# Shaping a nanobody interface against a DUF971 protein

The target was a DUF971 domain-containing protein from Gammaproteobacteria, and the sequence used may represent just one domain of it.

Target sequence: MAANGASIHISSHTGNESVITAAELREAAMDAGSKRERIDKGFIEVSENIRITEINRVGSTGVNIHFSDGHRRAIYPYAYLSNLASLSDK

The binding site was largely helical. It included an acidic stretch (Glu24 and Glu27, with Ala28 nearby), a basic stretch (Lys35 and Arg38), and a partly hydrophobic patch running from Tyr80 through Leu84 into a loop bearing Leu87. The binder was a nanobody, numbered here sequentially along its chain rather than by an antibody convention.

Starting nanobody: EVQLVESGGGLVQTGDSLRLSCAASGSTFNILPMAWFRQAPGKQRELVARVFSKGPPHYADFAKVRFTISRDTAKQTVYLQMSSLRPEDTAVYYCAVVSGPGVYWGQGTQVTVSS

Folding the sequences together gives this model.
């Protein structure tokens, strides 16, 4: 898995590459604050030109991703990222 | 668990328009991306378009001009408006969603475009 601020690239074991944008990742965040916002508003409000600022391992099962809007609590299990990538363009 | 039902496919002529619909049912409150894929005979399944709950849709290059995806989040229904259809658009069109840990697919709707 690789990132460049605007997106992450996910490689499958078959060699296929998928790209998930920073905006898509922010919208898909499943931390408590993001879940509450989705319940309250029906969507996640995403800043224009949002970027990924950090990616940190969380144990052996996922990553924490920080965004340029200051959101830093989002955690993405690798299985969840794989599911999101399955609907992504290469 | 989510169940998807596509509709709107059929046999049309080159230049026609069609509107596909996909309604999600079951445990729908955590559905995030909804998407349309297509698979023509002998080809790999390919993304047509996807949309999250809000924000601009994403389109494959072949779809950017002629196709429009839209979503009714309250009904958890996604639509694909196809215009200026061509024989190469002939395929089974599949609806797909991500809902929490699961990826769910519909059974597909056939679109056939005759010359």
């Amino acid at each position: 898995m690789a990132a460049n601020g605007a997106s992450i690239h996910i490689s499958s074991h078959t060699g296929n590459e998928s790209v998930i944008t920073a905006a898509e990742l922010r919208e898909a965040a499943m931390d408590a604050g993001s879940k509450r916002e989705r319940i309250d508003k029906g969507f996640i409000e995403v800043s224009e030109n949002i970027r990924i600022t950090e990616i940190n391992r969380v144990g052996s099962t996922g990553v924490n991703i920080h965004f340029s809007d200051g959101h830093r609590r989002a955690i993405y299990p690798y299985a969840y990222l794989s599911n999101l990538a399955s609907l992504s363009d290469k | 668990e989510v169940q998807l039902v596509e509709s709107g496919g059929g046999l049309v002529q080159t230049g026609d328009s069609l509107r596909l619909s996909c309604a999600a049912s079951g445990s729908t409150f955590n559905i995030l991306p909804m998407a349309w894929f297509r698979q023509a005979p002998g080809k790999q399944r390919e993304l047509v378009a996807r949309v999250f709950s809000k924000g601009p849709p994403h389109y494959a290059d072949f779809a950017k001009v002629r196709f429009t995806i839209s979503r009714d989040t309250a009904k958890q229904t996604v639509y694909l408006q196809m215009s200026s259809l061509r024989p190469e658009d002939t395929a089974v069109y599949y609806c797909a969603v991500v809902s929490g840990p699961g990826v769910y697919w519909g059974q597909g709707t056939q679109v056939t475009v005759s010359s």

All structures and effects on binding described here came from computation, not from experiments.

In the starting model, the nanobody's Pro33, Ala35, Phe37, Ala96 and Val98 gathered around target Leu87. Its CDR2 faced the acidic stretch, where Arg50 formed a salt bridge with target Glu24, while CDR3 lay against target Asn83. Each variant was made from, and compared with, the best design up to that point, called the baseline.

## CDR2 and the leucine patch

The variant K54L ranked about the same as the starting design and was not kept. In CDR2, Lys54 had rested against target Phe43 and made a backbone hydrogen bond to target Glu27. Leucine preserved the Phe43 contact but lost the bond. Elsewhere, the nanobody's Arg50 and Leu47 gained contacts with target Leu87 and Ser88, respectively, while Pro33 lost touch with Leu87. The gains and losses may have balanced, and the lysine's charge appeared dispensable.

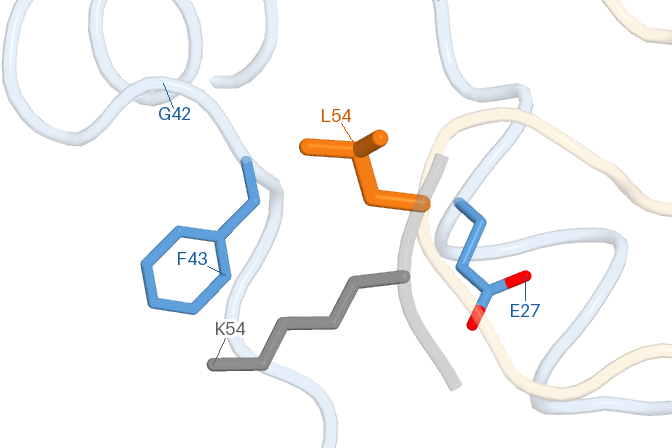
K54L near target Glu27, Gly42 and Phe43, with the old side chain in gray, the new one in orange and target residues in blue. These views use one predicted model apiece and draw its polar contacts as dashes; a bond that most other predictions lack is treated as absent in the text.

P33S ranked far worse, leaving the baseline unchanged. Pro33, in CDR1, had sat against target Leu84 and Leu87, and with serine the complex could not be modelled reliably. Proline offers a compact nonpolar ring and restrains the backbone, whereas serine is polar and more flexible. Either difference could plausibly have mattered beside two leucines.

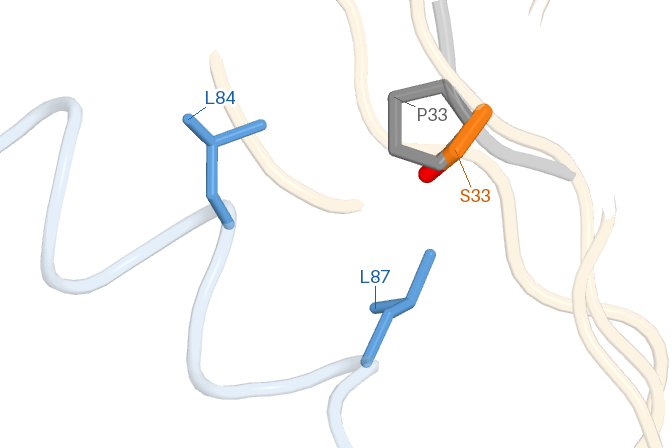
P33S beside target Leu84 and Leu87, with the variant laid onto the earlier design's pose.

The pair S53P/V103I ranked worse and was dropped. Ser53 in CDR2 had made a backbone hydrogen bond to target Glu27, and Val103 in CDR3 had leaned on target Asn83. The variant gave no dependable binding arrangement. Proline lacks the amide hydrogen that a backbone could donate to glutamate, which suggests one explanation, but the extra bulk of isoleucine was never tested separately.

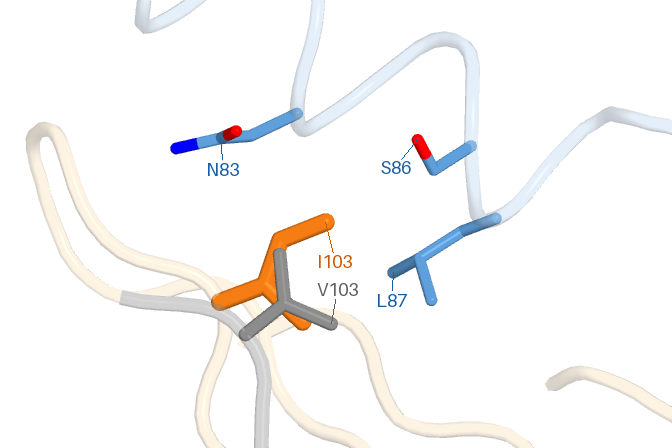
V103I near target Asn83, Ser86 and Leu87.

## The three loops along the helical surface

With N30Q/L32T/G55P, the design ranked better and became the new baseline. In CDR1, Asn30 had lacked a steady contact, while the longer Gln30 just reached target Met30 and Lys35. Leu32 had touched target Ala28 and Arg38, and the smaller Thr32 kept only Ala28. In CDR2, Pro55 settled against target Ala23 and Glu24, where glycine had made no lasting contact. That added packing may have helped, although the gain belonged to all three substitutions together.

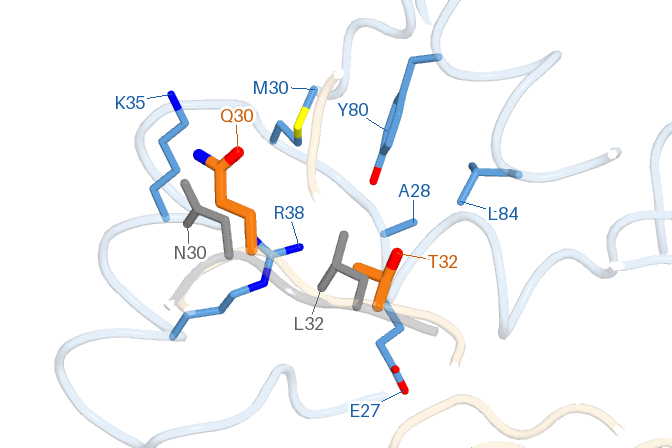
L32T and N30Q among target Glu27, Ala28, Met30, Lys35, Arg38, Tyr80 and Leu84.

P101G also ranked better and was carried forward. Both proline and glycine at this CDR3 position made a backbone hydrogen bond to target Asn83, so the contacts did not explain the improvement. Glycine may have let the loop adopt a less strained shape.

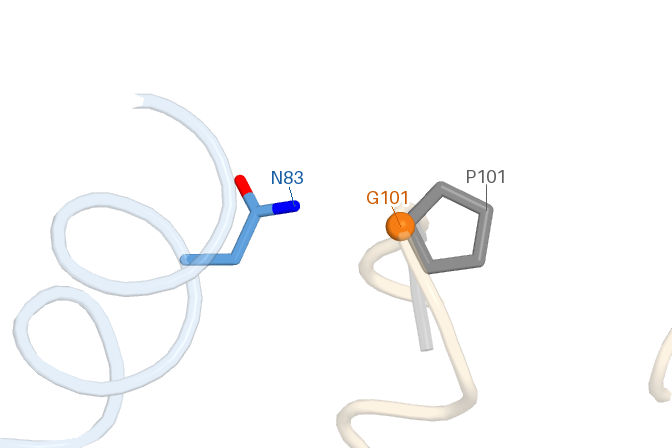
P101G beside target Asn83.

The variant Q30M/K54I/V97I ranked far worse and was discarded. In the baseline, Gln30 had brushed target Met30 and Lys35, Lys54 had engaged target Glu27 and Phe43, and Val97 had grazed target Leu87. No trustworthy model of the new complex emerged. Leucine had been tolerated at position 54, so losing the charge there seemed an insufficient explanation. Isoleucine branches closer to the backbone and might have fitted differently, but either of the other substitutions could equally have been responsible.

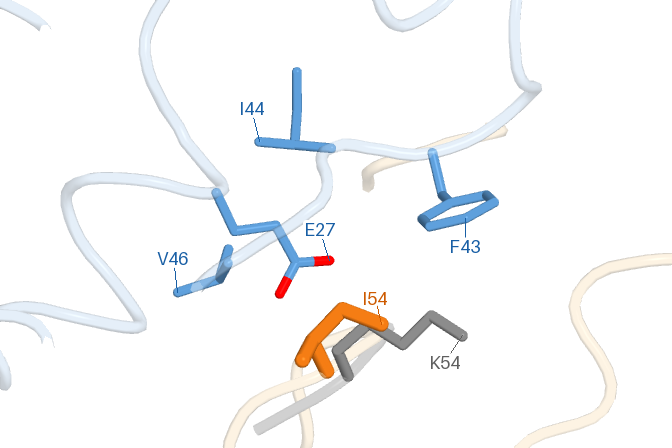
K54I near target Glu27, Phe43, Ile44 and Val46.

## The charged sides of the site

P55S/G100D ranked far better and replaced the baseline. Ser55 gave up proline's packing against target Ala23 and Glu24 and instead hydrogen-bonded to target Glu27 through both backbone and side chain. Serine has an amide hydrogen and a hydroxyl to offer a carboxylate, and proline has neither. In CDR3, Gly100 had only skimmed target Tyr80, whereas Asp100 lay against target Met30 and Lys35 and formed a salt bridge with that lysine.

The nanobody's Gln30 also settled against those two target residues and bonded to the Lys35 backbone, while Gly101 lost its bond to target Asn83. Both substitutions supplied a partner suited to a target charge, a likely reason for the gain, though their separate shares remained unknown.

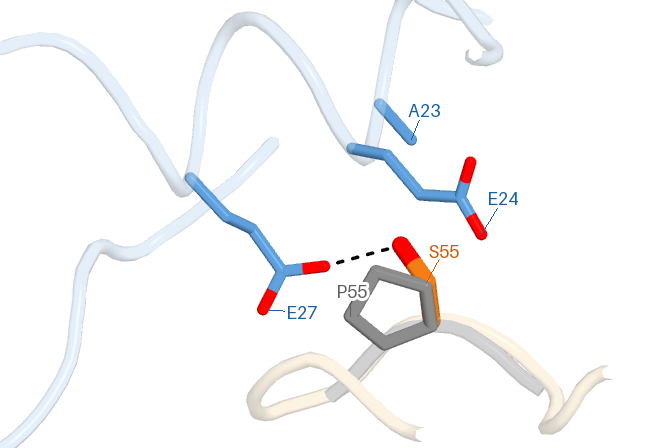
P55S near target Ala23, Glu24 and Glu27.

F29Y/Q30L/S55T ranked worse, so the baseline stood. Tyr29 rested on target Ile39 just as Phe29 had. Leu30 still touched target Lys35, but lost glutamine's contact with target Met30 and its hydrogen bonds to the Lys35 backbone and to Arg38. Thr55 kept the backbone bond to target Glu27 and packed against Ala23, Glu24 and Glu27, but lacked the side-chain bond. Packing also disappeared between the nanobody's Thr73 and target Gly42, and between Asp100 and target Lys35. Nonpolar contact seemed a poor exchange for hydrogen bonds on this charged surface.

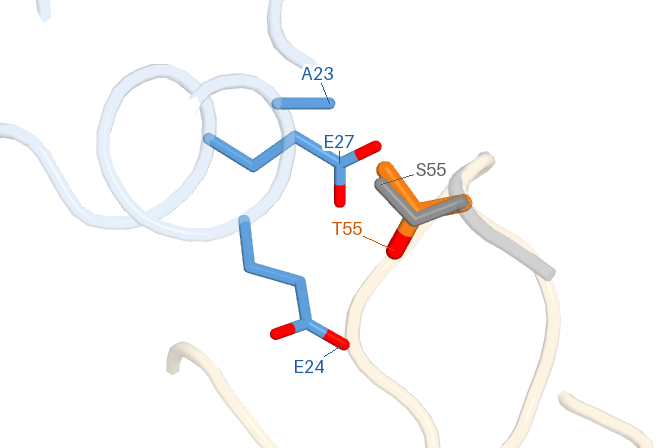
S55T beside target Ala23, Glu24 and Glu27.

The combination S53V/S99H/G102D ranked worse and was set aside. Val53 retained the backbone bond to target Glu27 and added contact with target Phe43. In CDR3, His99 lost serine's faint contacts with target Met30 and Tyr80, and Asp102, like glycine, scarcely met target Asn83. Gly101 regained its bond to Asn83, but CDR1 loosened: Gln30 lost target Met30 and the Lys35 backbone, and Thr32 lost a hydrogen bond that it made to target Tyr80 in the baseline. These indirect losses may have outweighed the gains.

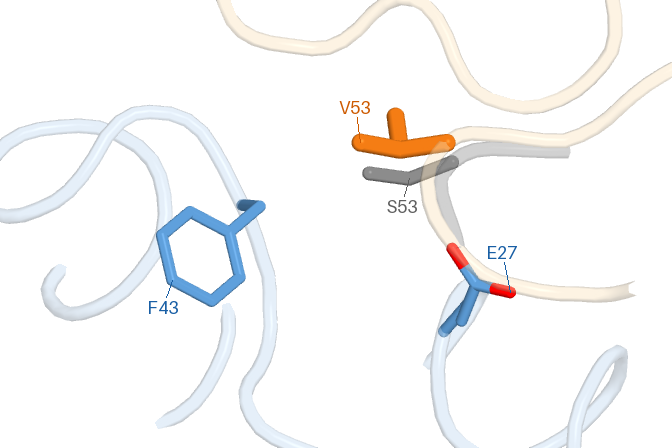
S53V near target Glu27 and Phe43.

## CDR1 and the neighbouring core

On its own, I31F ranked far worse and was not adopted. Ile31 had made only glancing contact with target Arg38, and phenylalanine packed against it more fully. The nanobody's Leu47 and Ser53 also gained contacts, with target Leu87 and Glu27, respectively. However, Phe29 came away from target Ile39, and Gln30 lost target Met30 and its bond to the Lys35 backbone. The ring apparently won its contact by displacing its CDR1 neighbours.

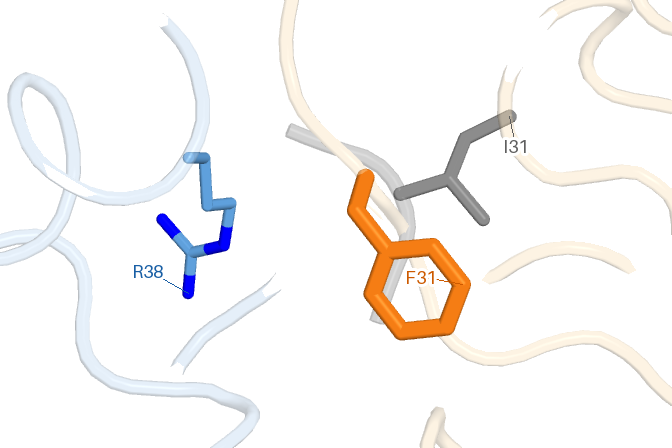
I31F beside target Arg38.

I31Y likewise ranked far worse than the baseline, which was retained. Tyrosine packed against target Arg38, and Leu47 again reached target Leu87, but Phe29 and Gln30 suffered the same losses. Aromatic rings often stack favorably on arginine, yet two similar results suggested that this loop could not accommodate one without giving up more useful contacts.

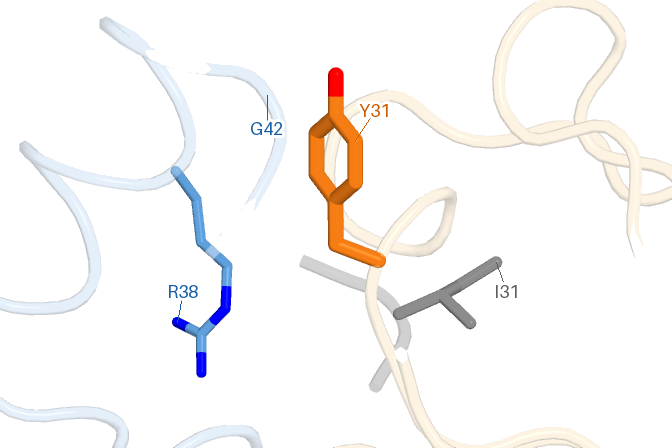
I31Y near target Arg38 and Gly42, with the old binder laid onto the new pose.

The variant I31L/P33R/S55Y ranked far worse and was abandoned. Its placement on the target was too uncertain for new contacts to be read. It altered the residue that had grazed target Arg38, put a long, charged side chain where Pro33 had met target Leu84 and Leu87, and replaced the small serine bonded to target Glu27 with a bulky ring. The earlier P33S result made the loss of proline a reasonable suspect, without clearing the other two substitutions.

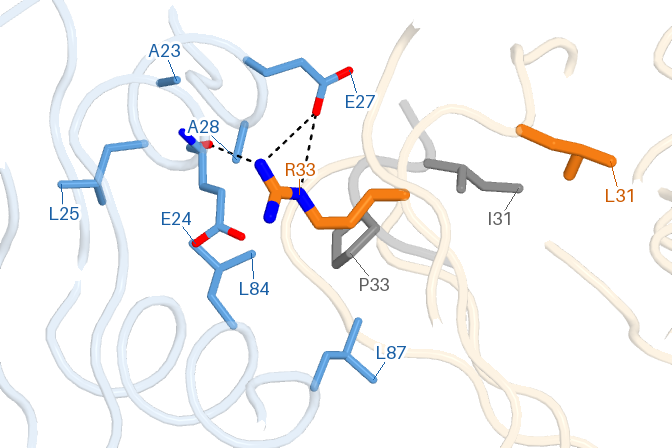
P33R and I31L, with target Ala23, Glu24, Leu25, Glu27, Ala28, Leu84 and Leu87.

For T32I/V98A/G102K, the ranking was far worse, and none of the three was kept. Ile32 touched target Ala28 and Arg38 but could not reproduce threonine's hydrogen bond to target Tyr80. Val98 had packed against target Tyr80, Asn83, Leu84 and Leu87, whereas alanine hardly reached even Leu87. Lys102 stayed as marginal to target Asn83 as glycine had been.

Although Gly101 recovered its Asn83 bond, the nanobody's Ala35 and Arg50 lost packing and a hydrogen bond, respectively, with target Leu87, and His58 lost its bond to target Asp89. Hollowing out the hydrophobic core probably contributed, though V98A was not isolated.

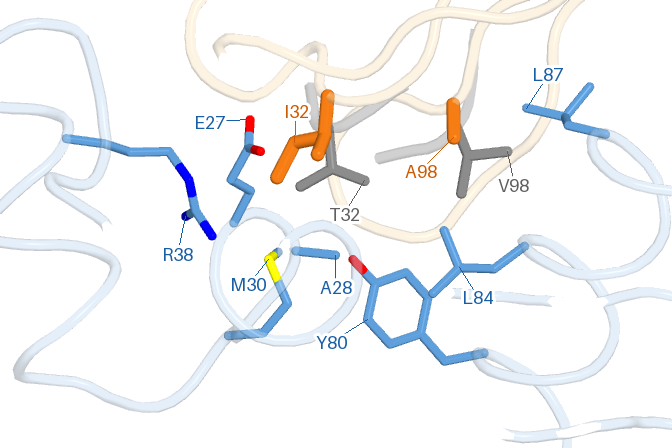
T32I and V98A among target Glu27, Ala28, Met30, Arg38, Tyr80, Leu84 and Leu87.

Q30N/P33V ranked worse and did not displace the baseline. Asparagine, one carbon shorter than glutamine, still touched target Met30 but no longer engaged Lys35 or Arg38. Val33 held on to target Leu87 but not Leu84. Also lost were the bonds from Arg50 to the target's Leu87 backbone and from His58 to target Asp89, along with the packing of Asp100 on target Lys35. Reach and shape appeared to matter even when the general chemistry was conserved.

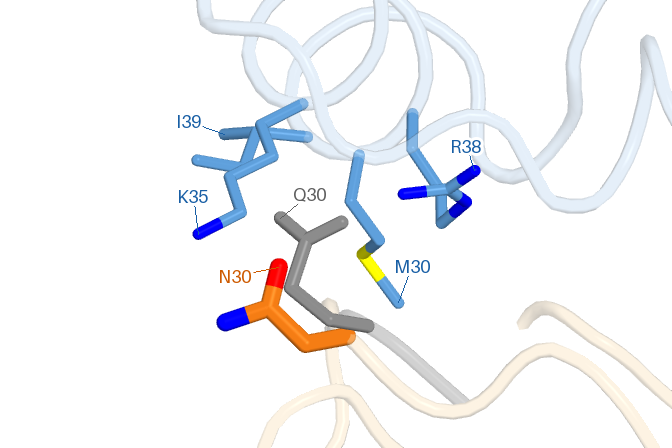
Q30N near target Met30, Lys35, Arg38 and Ile39.

## The rim of the interface

F29L left the ranking essentially unchanged and was not taken up. Phe29 in CDR1 had rested on target Ile39, while leucine only brushed Ile39 and Arg38. Close aromatic packing here therefore seemed to add little to predicted binding.

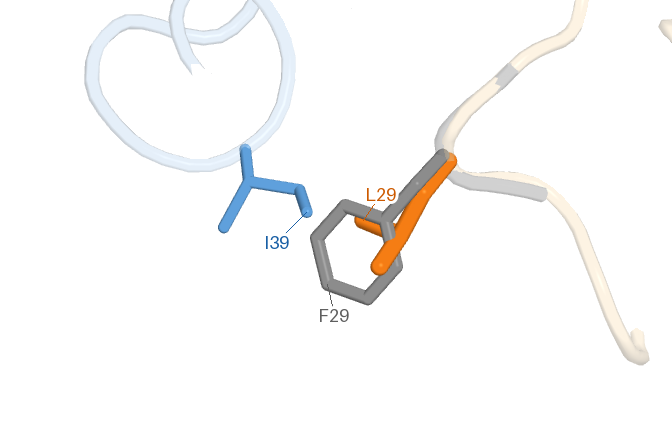
F29L beside target Ile39.

H58L ranked about level with the baseline, which stayed in place. In CDR2, histidine's hydrogen bond to target Asp89 gave way to leucine packing against target Ser88, and Arg50 lost its bond to the target's Leu87 backbone. The new packing may have compensated, or those bonds may have been worth little, as is common where water can compete for them.

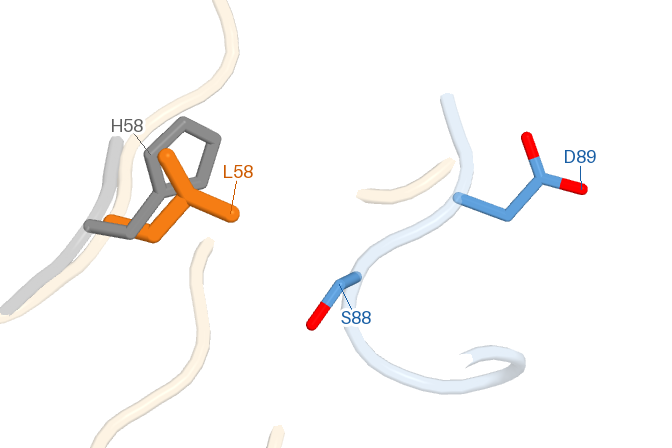
H58L near target Ser88 and Asp89.

## What the target wants from a binder

The best design overall carried N30Q/L32T/G55S/G100D/P101G relative to the start. It ranked far better than the starting nanobody, and its interface was predicted with confidence.

Final nanobody: EVQLVESGGGLVQTGDSLRLSCAASGSTFQITPMAWFRQAPGKQRELVARVFSKSPPHYADFAKVRFTISRDTAKQTVYLQMSSLRPEDTAVYYCAVVSDGGVYWGQGTQVTVSS

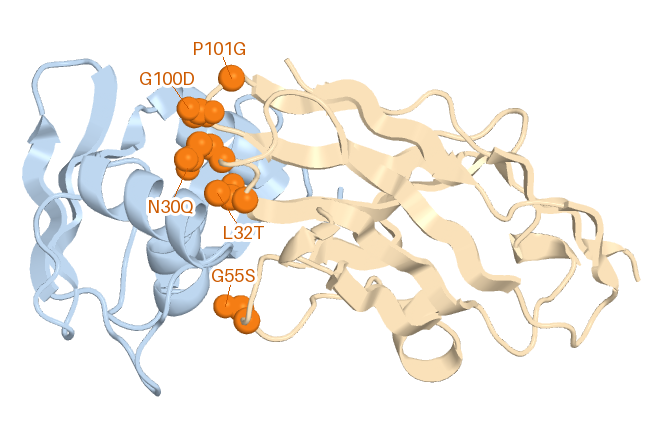
The whole final complex, with the target in pale blue, the nanobody in pale orange and side chains that differ from the start as orange spheres.

The predictions favored a close-fitting nonpolar core around target Leu84 and Leu87, built from the nanobody's Pro33 and Val98 with support from Ala35 and Phe37. Every variant that replaced Pro33 ranked lower, as did the one that shrank Val98.

Around that core, they favored polar partners of the right length. On the acidic side, the nanobody's Arg50 paired with target Glu24, while the backbone of residues 53 to 55 and the small hydroxyl side chain of Ser55 held target Glu27. On the basic side, Asp100 paired with target Lys35, and the long amide of Gln30 reached the Lys35 backbone and Arg38. Thr32 supplied a hydroxyl for target Tyr80, and glycine was preferred to proline at nanobody position 101. Apart from that glycine, the retained substitutions were tested only in combination.

Nanobody positions 29, 54 and 58 each tolerated leucine without benefit. The predictions argued most directly against serine at position 33 and aromatic rings at position 31, and more tentatively against proline at position 53 or trading the hydrogen bonds at positions 30, 32 and 55 for nonpolar bulk.